# Substitutions in a minibinder directed at a Pseudoalteromonas DUF4332 protein

The target is a DUF4332 domain-containing protein from Pseudoalteromonas: MRCPEIDDLEFSERGKLAVKEIRRIKEINQWLSATITVGTFANIFAGNGIIKSHYNLTQTDFDAFSTALKSSPSIARKTIETISGLQAIKAKTSKERQFWKAVYNGCEAAK

The starting design is a 66-residue minibinder: MTKEEKRKLLEPFIEFLESRIEYQEDIRKVDIKNGEDDEEYRIAYAATYNGLETAYEIAKKILEEL

The site is largely helical. Target residues L17, A18, I25, I28, I75 and I83 form a hydrophobic surface, bordered by the charges of E13, R14, E21 and R24. The binder lays its first helix along this surface, while the following loop and second helix reach the region around target K90.

All structures and effects on binding described here are computed predictions, not measurements. Each trial modifies the best design so far, the incumbent, and is compared with it.

## Trial 1: F to E at position 13, Y to W at position 23

Both positions lie in the binder's first helix. F13 has no persistent contact with the target, whereas Y23 rests against target L17, A18, E21 and I83 and hydrogen-bonds to Q87.

The predicted verdict on the pair is a large loss, and the starting design remains the incumbent. The variant cannot be placed reliably on the target. Tryptophan may be too broad for the tyrosine's niche, although the new glutamate could also contribute.

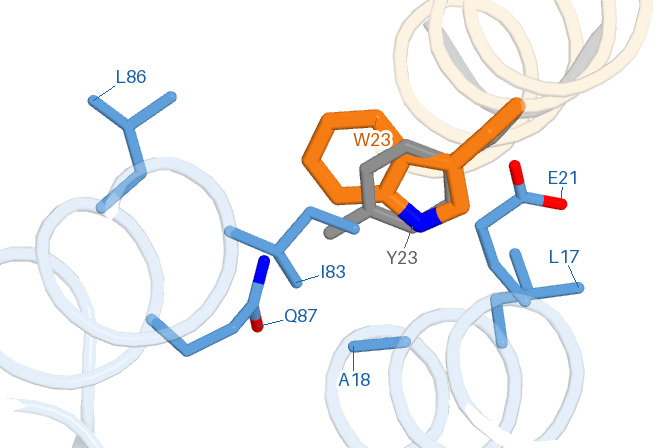
Y to W at position 23, with the old side chain gray, the new one orange, and target residues including L17, I83 and Q87 blue. These views use one predicted model apiece and draw its polar contacts as dashes; some don't hold up in repeat predictions, and the text doesn't count them.

## Trial 2: Y to V at position 23, V to L at position 30, E to R at position 36

Binder Y23 changes alongside V30, which touches target E13, and the loop residue E36, which makes a backbone hydrogen bond with target K90 and a salt bridge with K92.

Within the binder, these changes greatly decrease predicted affinity for the target. No dependable binding arrangement emerges. Valine probably cannot span the space that tyrosine fills, and arginine brings positive charge toward two lysines, but the effects cannot be separated.

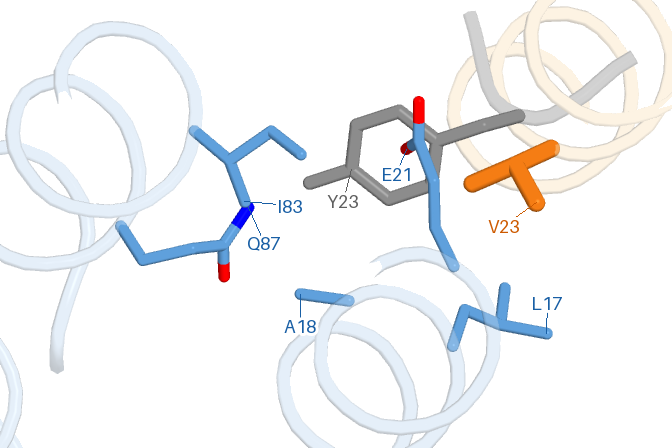
Y to V at position 23, among target L17, A18, E21, I83 and Q87.

## Trial 3: Y to R at position 23, D to I at position 26

Binder Y23 and D26 sit one helical turn apart, and both lean on target L17.

The computed call on these substitutions is far worse. The binder's placement is again uncertain. One plausible cause is the cost of putting a charged arginine against the target's nonpolar L17 and I83.

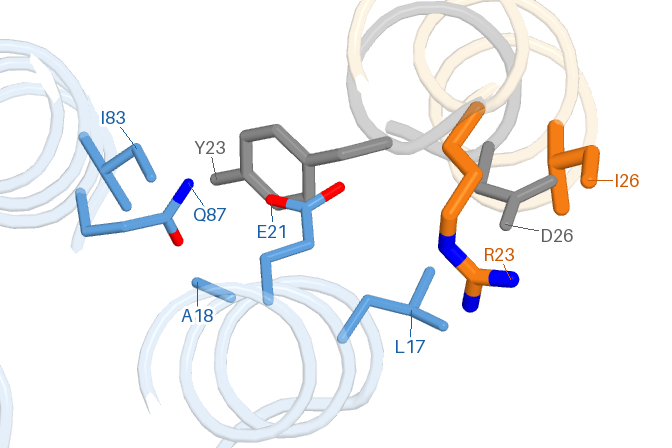
Y to R at position 23 and D to I at position 26, near target L17, E21 and I83.

## Trial 4: S to N at position 19, Y to N at position 23, Y to W at position 41

Binder S19, a turn before Y23, hydrogen-bonds to target E21 and R24. In the binder's second helix, Y41 lies against target I89 and K90.

The substitutions leave the modelled hold on the target looser than the incumbent's. Binder N19 only grazes target R24 and I28, while W41 meets target L86 and K90. Binder N23 touches target E21 and hydrogen-bonds to the L17 backbone, but no longer reaches A18, I83 or Q87. Losing both the ring and the serine's hydrogen bonds probably outweighs the new contacts, which include salt bridges from binder R20 and E36 to target E21 and R14, respectively.

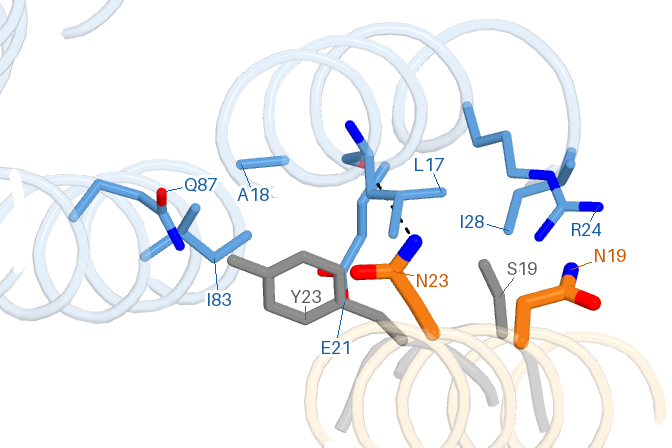
Y to N at position 23 and S to N at position 19, near target L17, E21 and R24.

## Trial 5: F to K at position 16, E to Q at position 22, Y to F at position 41

Binder F16 nestles among target I25, I28, I75 and T79. Binder E22 forms a salt bridge with target R24, and Y41 contacts target I89 and K90.

The predicted effect on binding is strongly negative, with no well-defined complex. A lysine among isoleucines is a likely cause, perhaps compounded by neutralizing the partner of target R24.

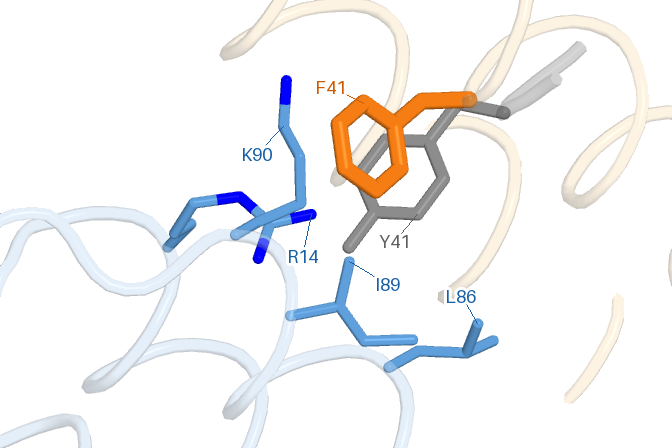
Y to F at position 41, with target R14, L86, I89 and K90.

## Trial 6: D to F at position 26, Y to E at position 45

Binder D26 touches target L17, while Y45, in the second helix, makes no lasting contact with the target.

As long as both substitutions are included, the binder is expected to fall far short of the incumbent. Its position on the target is unresolved. Phenylalanine might crowd the interface, or glutamate might disturb the binder's own packing.

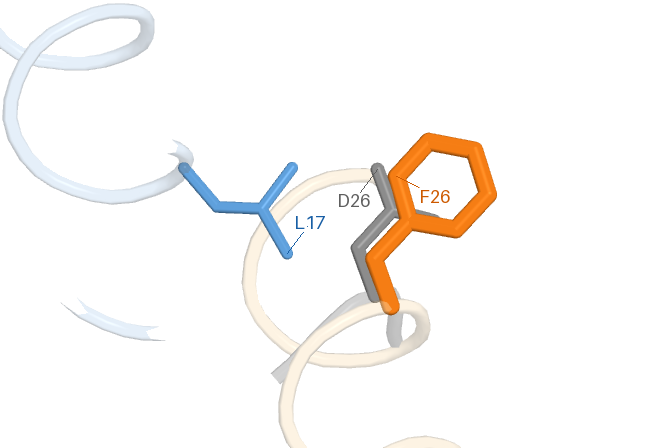
D to F at position 26, beside target L17.

## Trial 7: Y to F at position 45

Here binder Y45, which has no regular partner on the target, loses only its hydroxyl.

The predicted verdict is neutral, and the substitution is not retained. Phenylalanine likewise stays out of steady contact, suggesting that the hydroxyl matters little for binding.

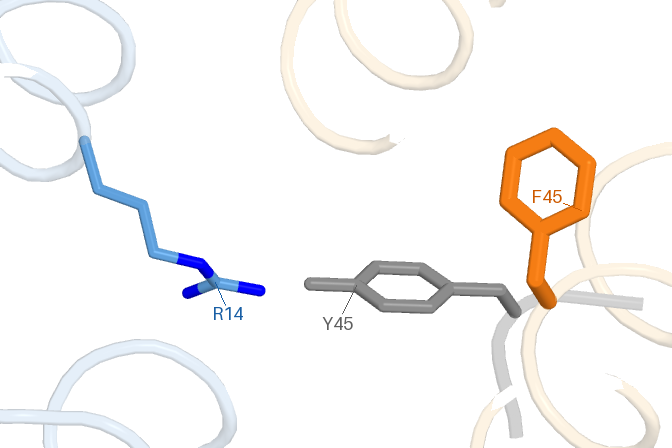
Y to F at position 45, with target R14.

## Trial 8: E to A at position 36, Y to N at position 41

Between them, binder E36 and Y41 engage target I89, K90 and K92.

Within the binder, these changes scarcely alter predicted affinity, so the incumbent stands. Alanine gives up the loop's contacts, while asparagine hydrogen-bonds to target K90. Binder R20 gains a salt bridge to target E21, and V30 reaches target L17. Either these gains compensate, or this edge of the interface contributes little.

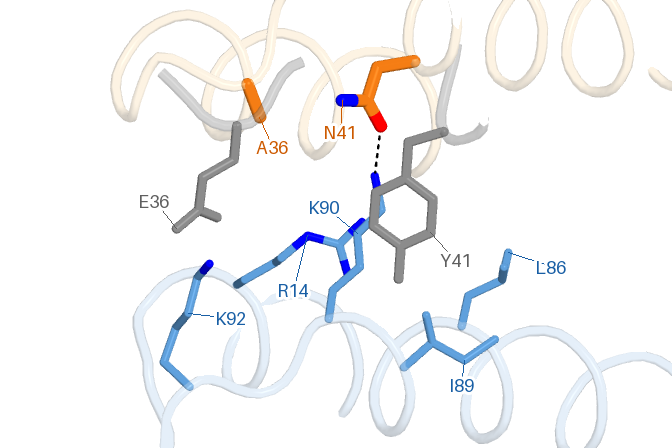
Y to N at position 41 and E to A at position 36, near target I89, K90 and K92.

## Trial 9: F to R at position 13, E to A at position 15

Binder F13 has no consistent target contact, and E15 lies against target I28.

The computed call is better, and this variant becomes the incumbent. Arginine finds no steady partner, alanine just brushes target I28, and binder E36 exchanges its backbone hydrogen bond to target K90 for a salt bridge. These contacts do not clearly explain the gain. Alanine may help by favoring the helix and removing charge beside a hydrophobic residue, but neither substitution is tested alone.

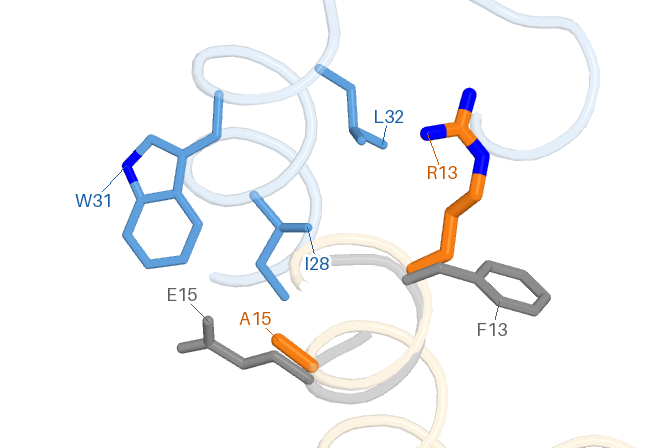
E to A at position 15 and F to R at position 13, with target I28, W31 and L32.

## Trial 10: I to T at position 27, V to L at position 30

Binder I27 covers target R14 and L17, and V30 touches target E13.

The pair leaves the predicted hold looser than the new incumbent's. Threonine keeps only target L17, although leucine reaches target E13, R14 and L17. The salt bridge from binder E36 to target K90 also disappears. Leucine's wider reach apparently fails to offset a smaller, more polar side chain at position 27.

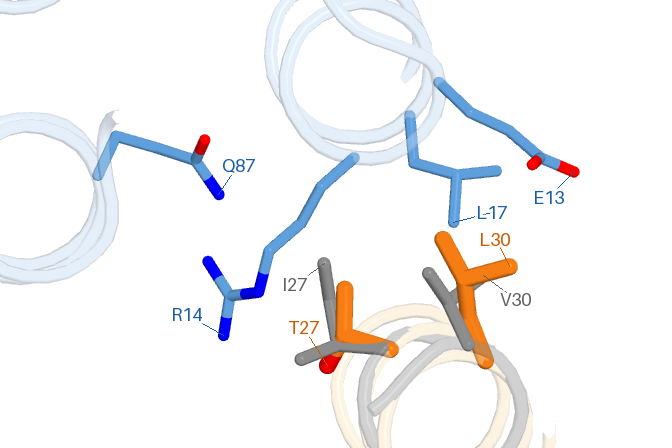
V to L at position 30 and I to T at position 27, near target E13, R14 and L17.

## Trial 11: S to Y at position 19, D to I at position 31

Binder S19 hydrogen-bonds to target E21 and R24, while D31 pairs its charge with target R14.

The modelled effect on binding is strongly negative, and no trustworthy arrangement is found. Tyrosine may not fit where serine sits, and isoleucine cannot form a salt bridge; either could be responsible.

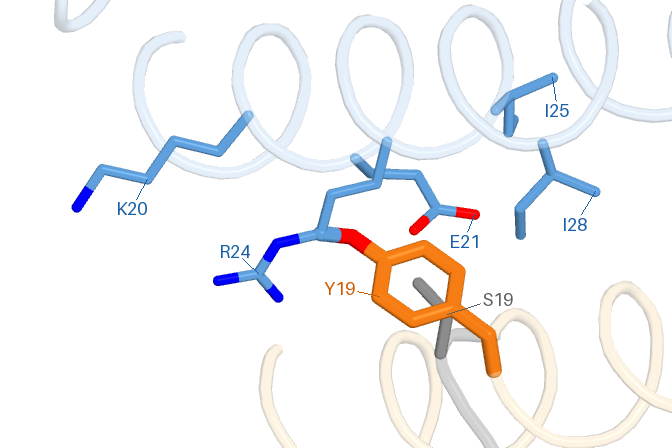
S to Y at position 19, with target K20, E21, R24, I25 and I28.

## Trial 12: R to M at position 13, Y to S at position 23, I to Q at position 27

Binder R13 lacks a steady partner, whereas Y23 and I27 together cover the patch around target L17.

With these substitutions included, the binder is expected to underperform the incumbent by a wide margin. Serine touches only target E21. Glutamine keeps the isoleucine's contacts and hydrogen-bonds to target Q87 and the R14 backbone, while methionine reaches target W31. Binder S19 and R20 lose their hydrogen bonds to target E21. The result suggests that a bond to Q87 cannot stand in for the tyrosine ring's packing.

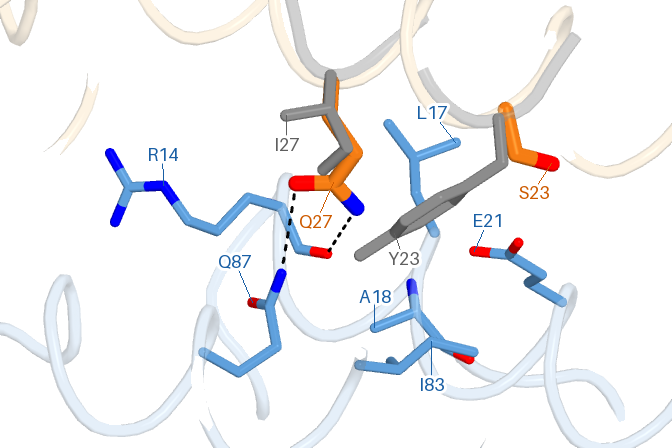
Y to S at position 23 and I to Q at position 27, near target R14, L17, E21 and Q87.

## Trial 13: E to Y at position 22, E to L at position 36

Both binder glutamates form salt bridges, E22 with target R24 and E36 with target K90 and K92.

The predicted verdict is a loss. Tyrosine makes no lasting contact, leucine only skims target K90, and binder R20 loses its backbone hydrogen bond to target E21. Since trial 8 tolerates the removal of E36, the broken bridge to R24 is the likelier cause.

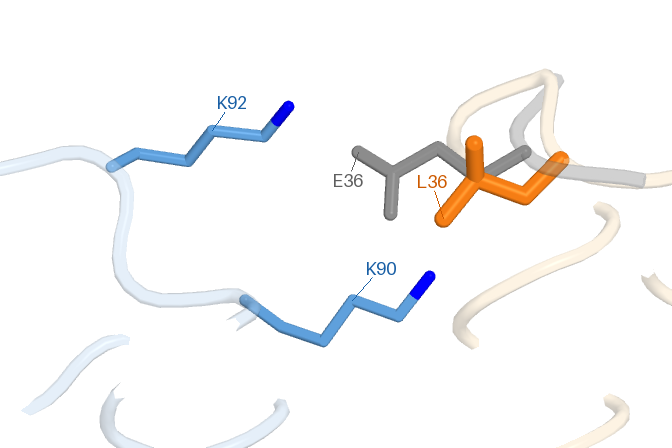
E to L at position 36, beside target K90 and K92.

## Trial 14: P to G at position 12

Binder P12, in the first helix, makes only glancing contact with target I28.

Within the binder, the change leaves predicted affinity about the same, and it is not adopted here. Glycine meets I28 just as lightly, consistent with a peripheral role for this position.

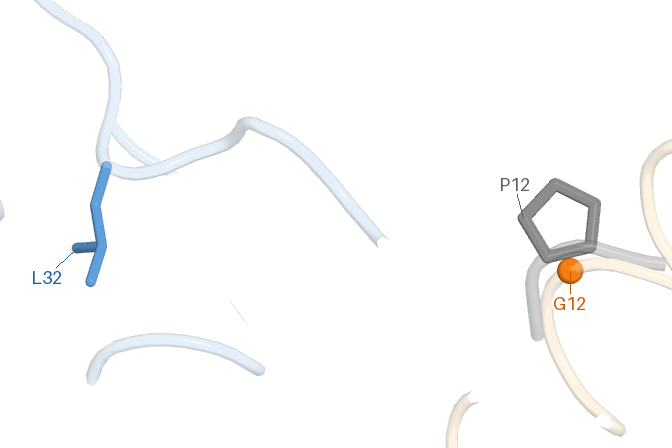
P to G at position 12, with target L32.

## Trial 15: F to M at position 16

In the incumbent, binder F16 sits against target I25, I75 and T79.

The computed call is better, and methionine is carried forward. It contacts target I25, I28 and I75, and binder A15 now settles against I28 too. This gain belongs to a single substitution. A flexible hydrophobic chain probably conforms to the isoleucine cluster better than a rigid ring, without the charge that lysine brings.

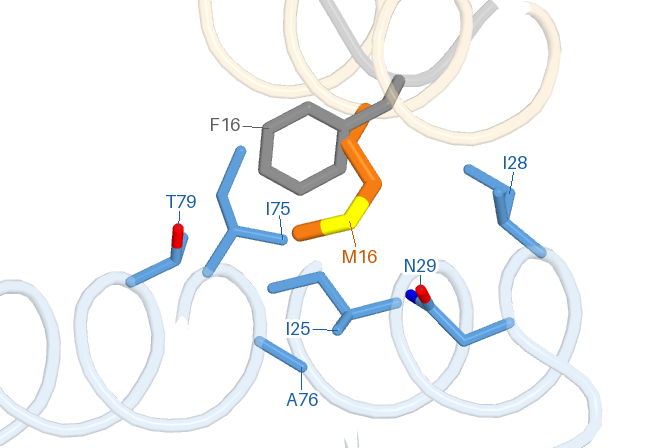
F to M at position 16, among target I25, I28, I75 and T79.

## Trial 16: P to G at position 12, D to A at position 26, K to R at position 33

Binder P12 grazes target I28, D26 rests on target L17, and K33 forms a salt bridge with target E13.

The substitutions leave the predicted hold tighter than the incumbent's, and all three are kept. Alanine and arginine preserve their predecessors' contacts, while glycine lightly meets target I28, W31 and L32. Binder E5 now reaches target I36, and K8 contacts target W31 and hydrogen-bonds to T35, although binder E36 loses its bridge to target K92. Alanine may suit the leucine better than aspartate does, and removing proline may let the start of the helix settle closer. Glycine alone is neutral in trial 14, however, and no single substitution can take the credit.

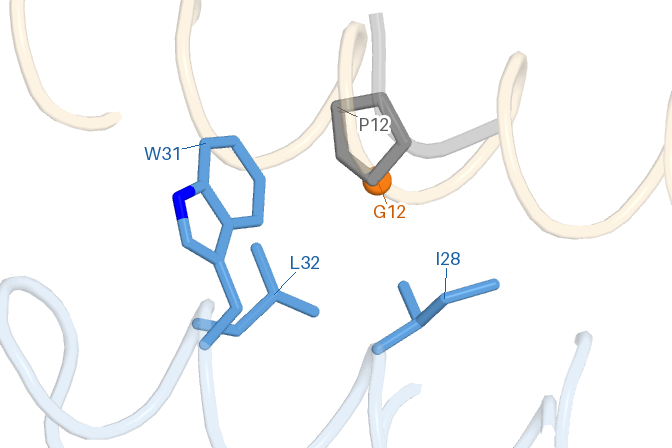
P to G at position 12, with target I28, W31 and L32.

## What the target wants from a binder

The best design overall comes from trial 16: MTKEEKRKLLEGRIAMLESRIEYQEAIRKVDIRNGEDDEEYRIAYAATYNGLETAYEIAKKILEEL

It combines the substitutions of trials 9, 15 and 16 and is predicted to bind far better than the starting design, through a confidently modelled interface.

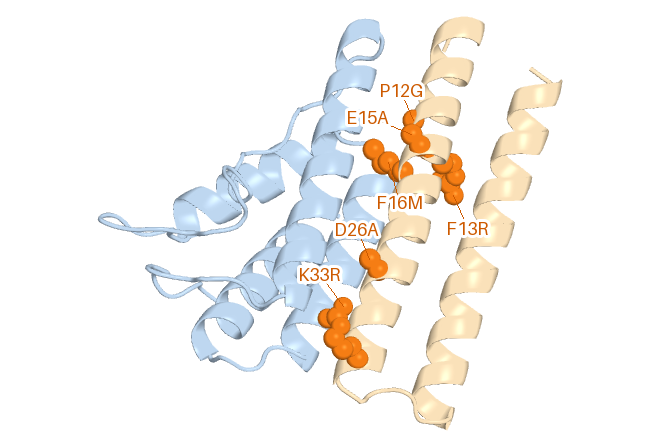
The whole final complex, with the target pale blue, the binder pale orange, and side chains that differ from the start as orange spheres.

The predictions favor one long helix with a closely fitted hydrophobic center. Binder position 23 is best left as tyrosine, which spans target L17, A18, E21 and I83 and bonds to Q87. Every variant replacing it fares worse, although each carries other substitutions too. Position 16 favors methionine over phenylalanine against the target's isoleucines, and position 27 appears to suit isoleucine. Alanine at positions 15 and 26 accompanies predicted gains, as does closer contact between the start of the helix and target W31, T35 and I36.

Around this center, the predictions favor complementary polar groups: a small hydrogen-bonding serine at position 19, acids at 22 and 31 facing target R24 and R14, and a base at 33 facing target E13. Binder positions 36 and 41 seem less demanding. The changes to avoid, inferred from combined substitutions, are a charge at 16, a replacement for tyrosine at 23, bulky side chains at 19 or 26, and removal of the acids that pair with the target's arginines.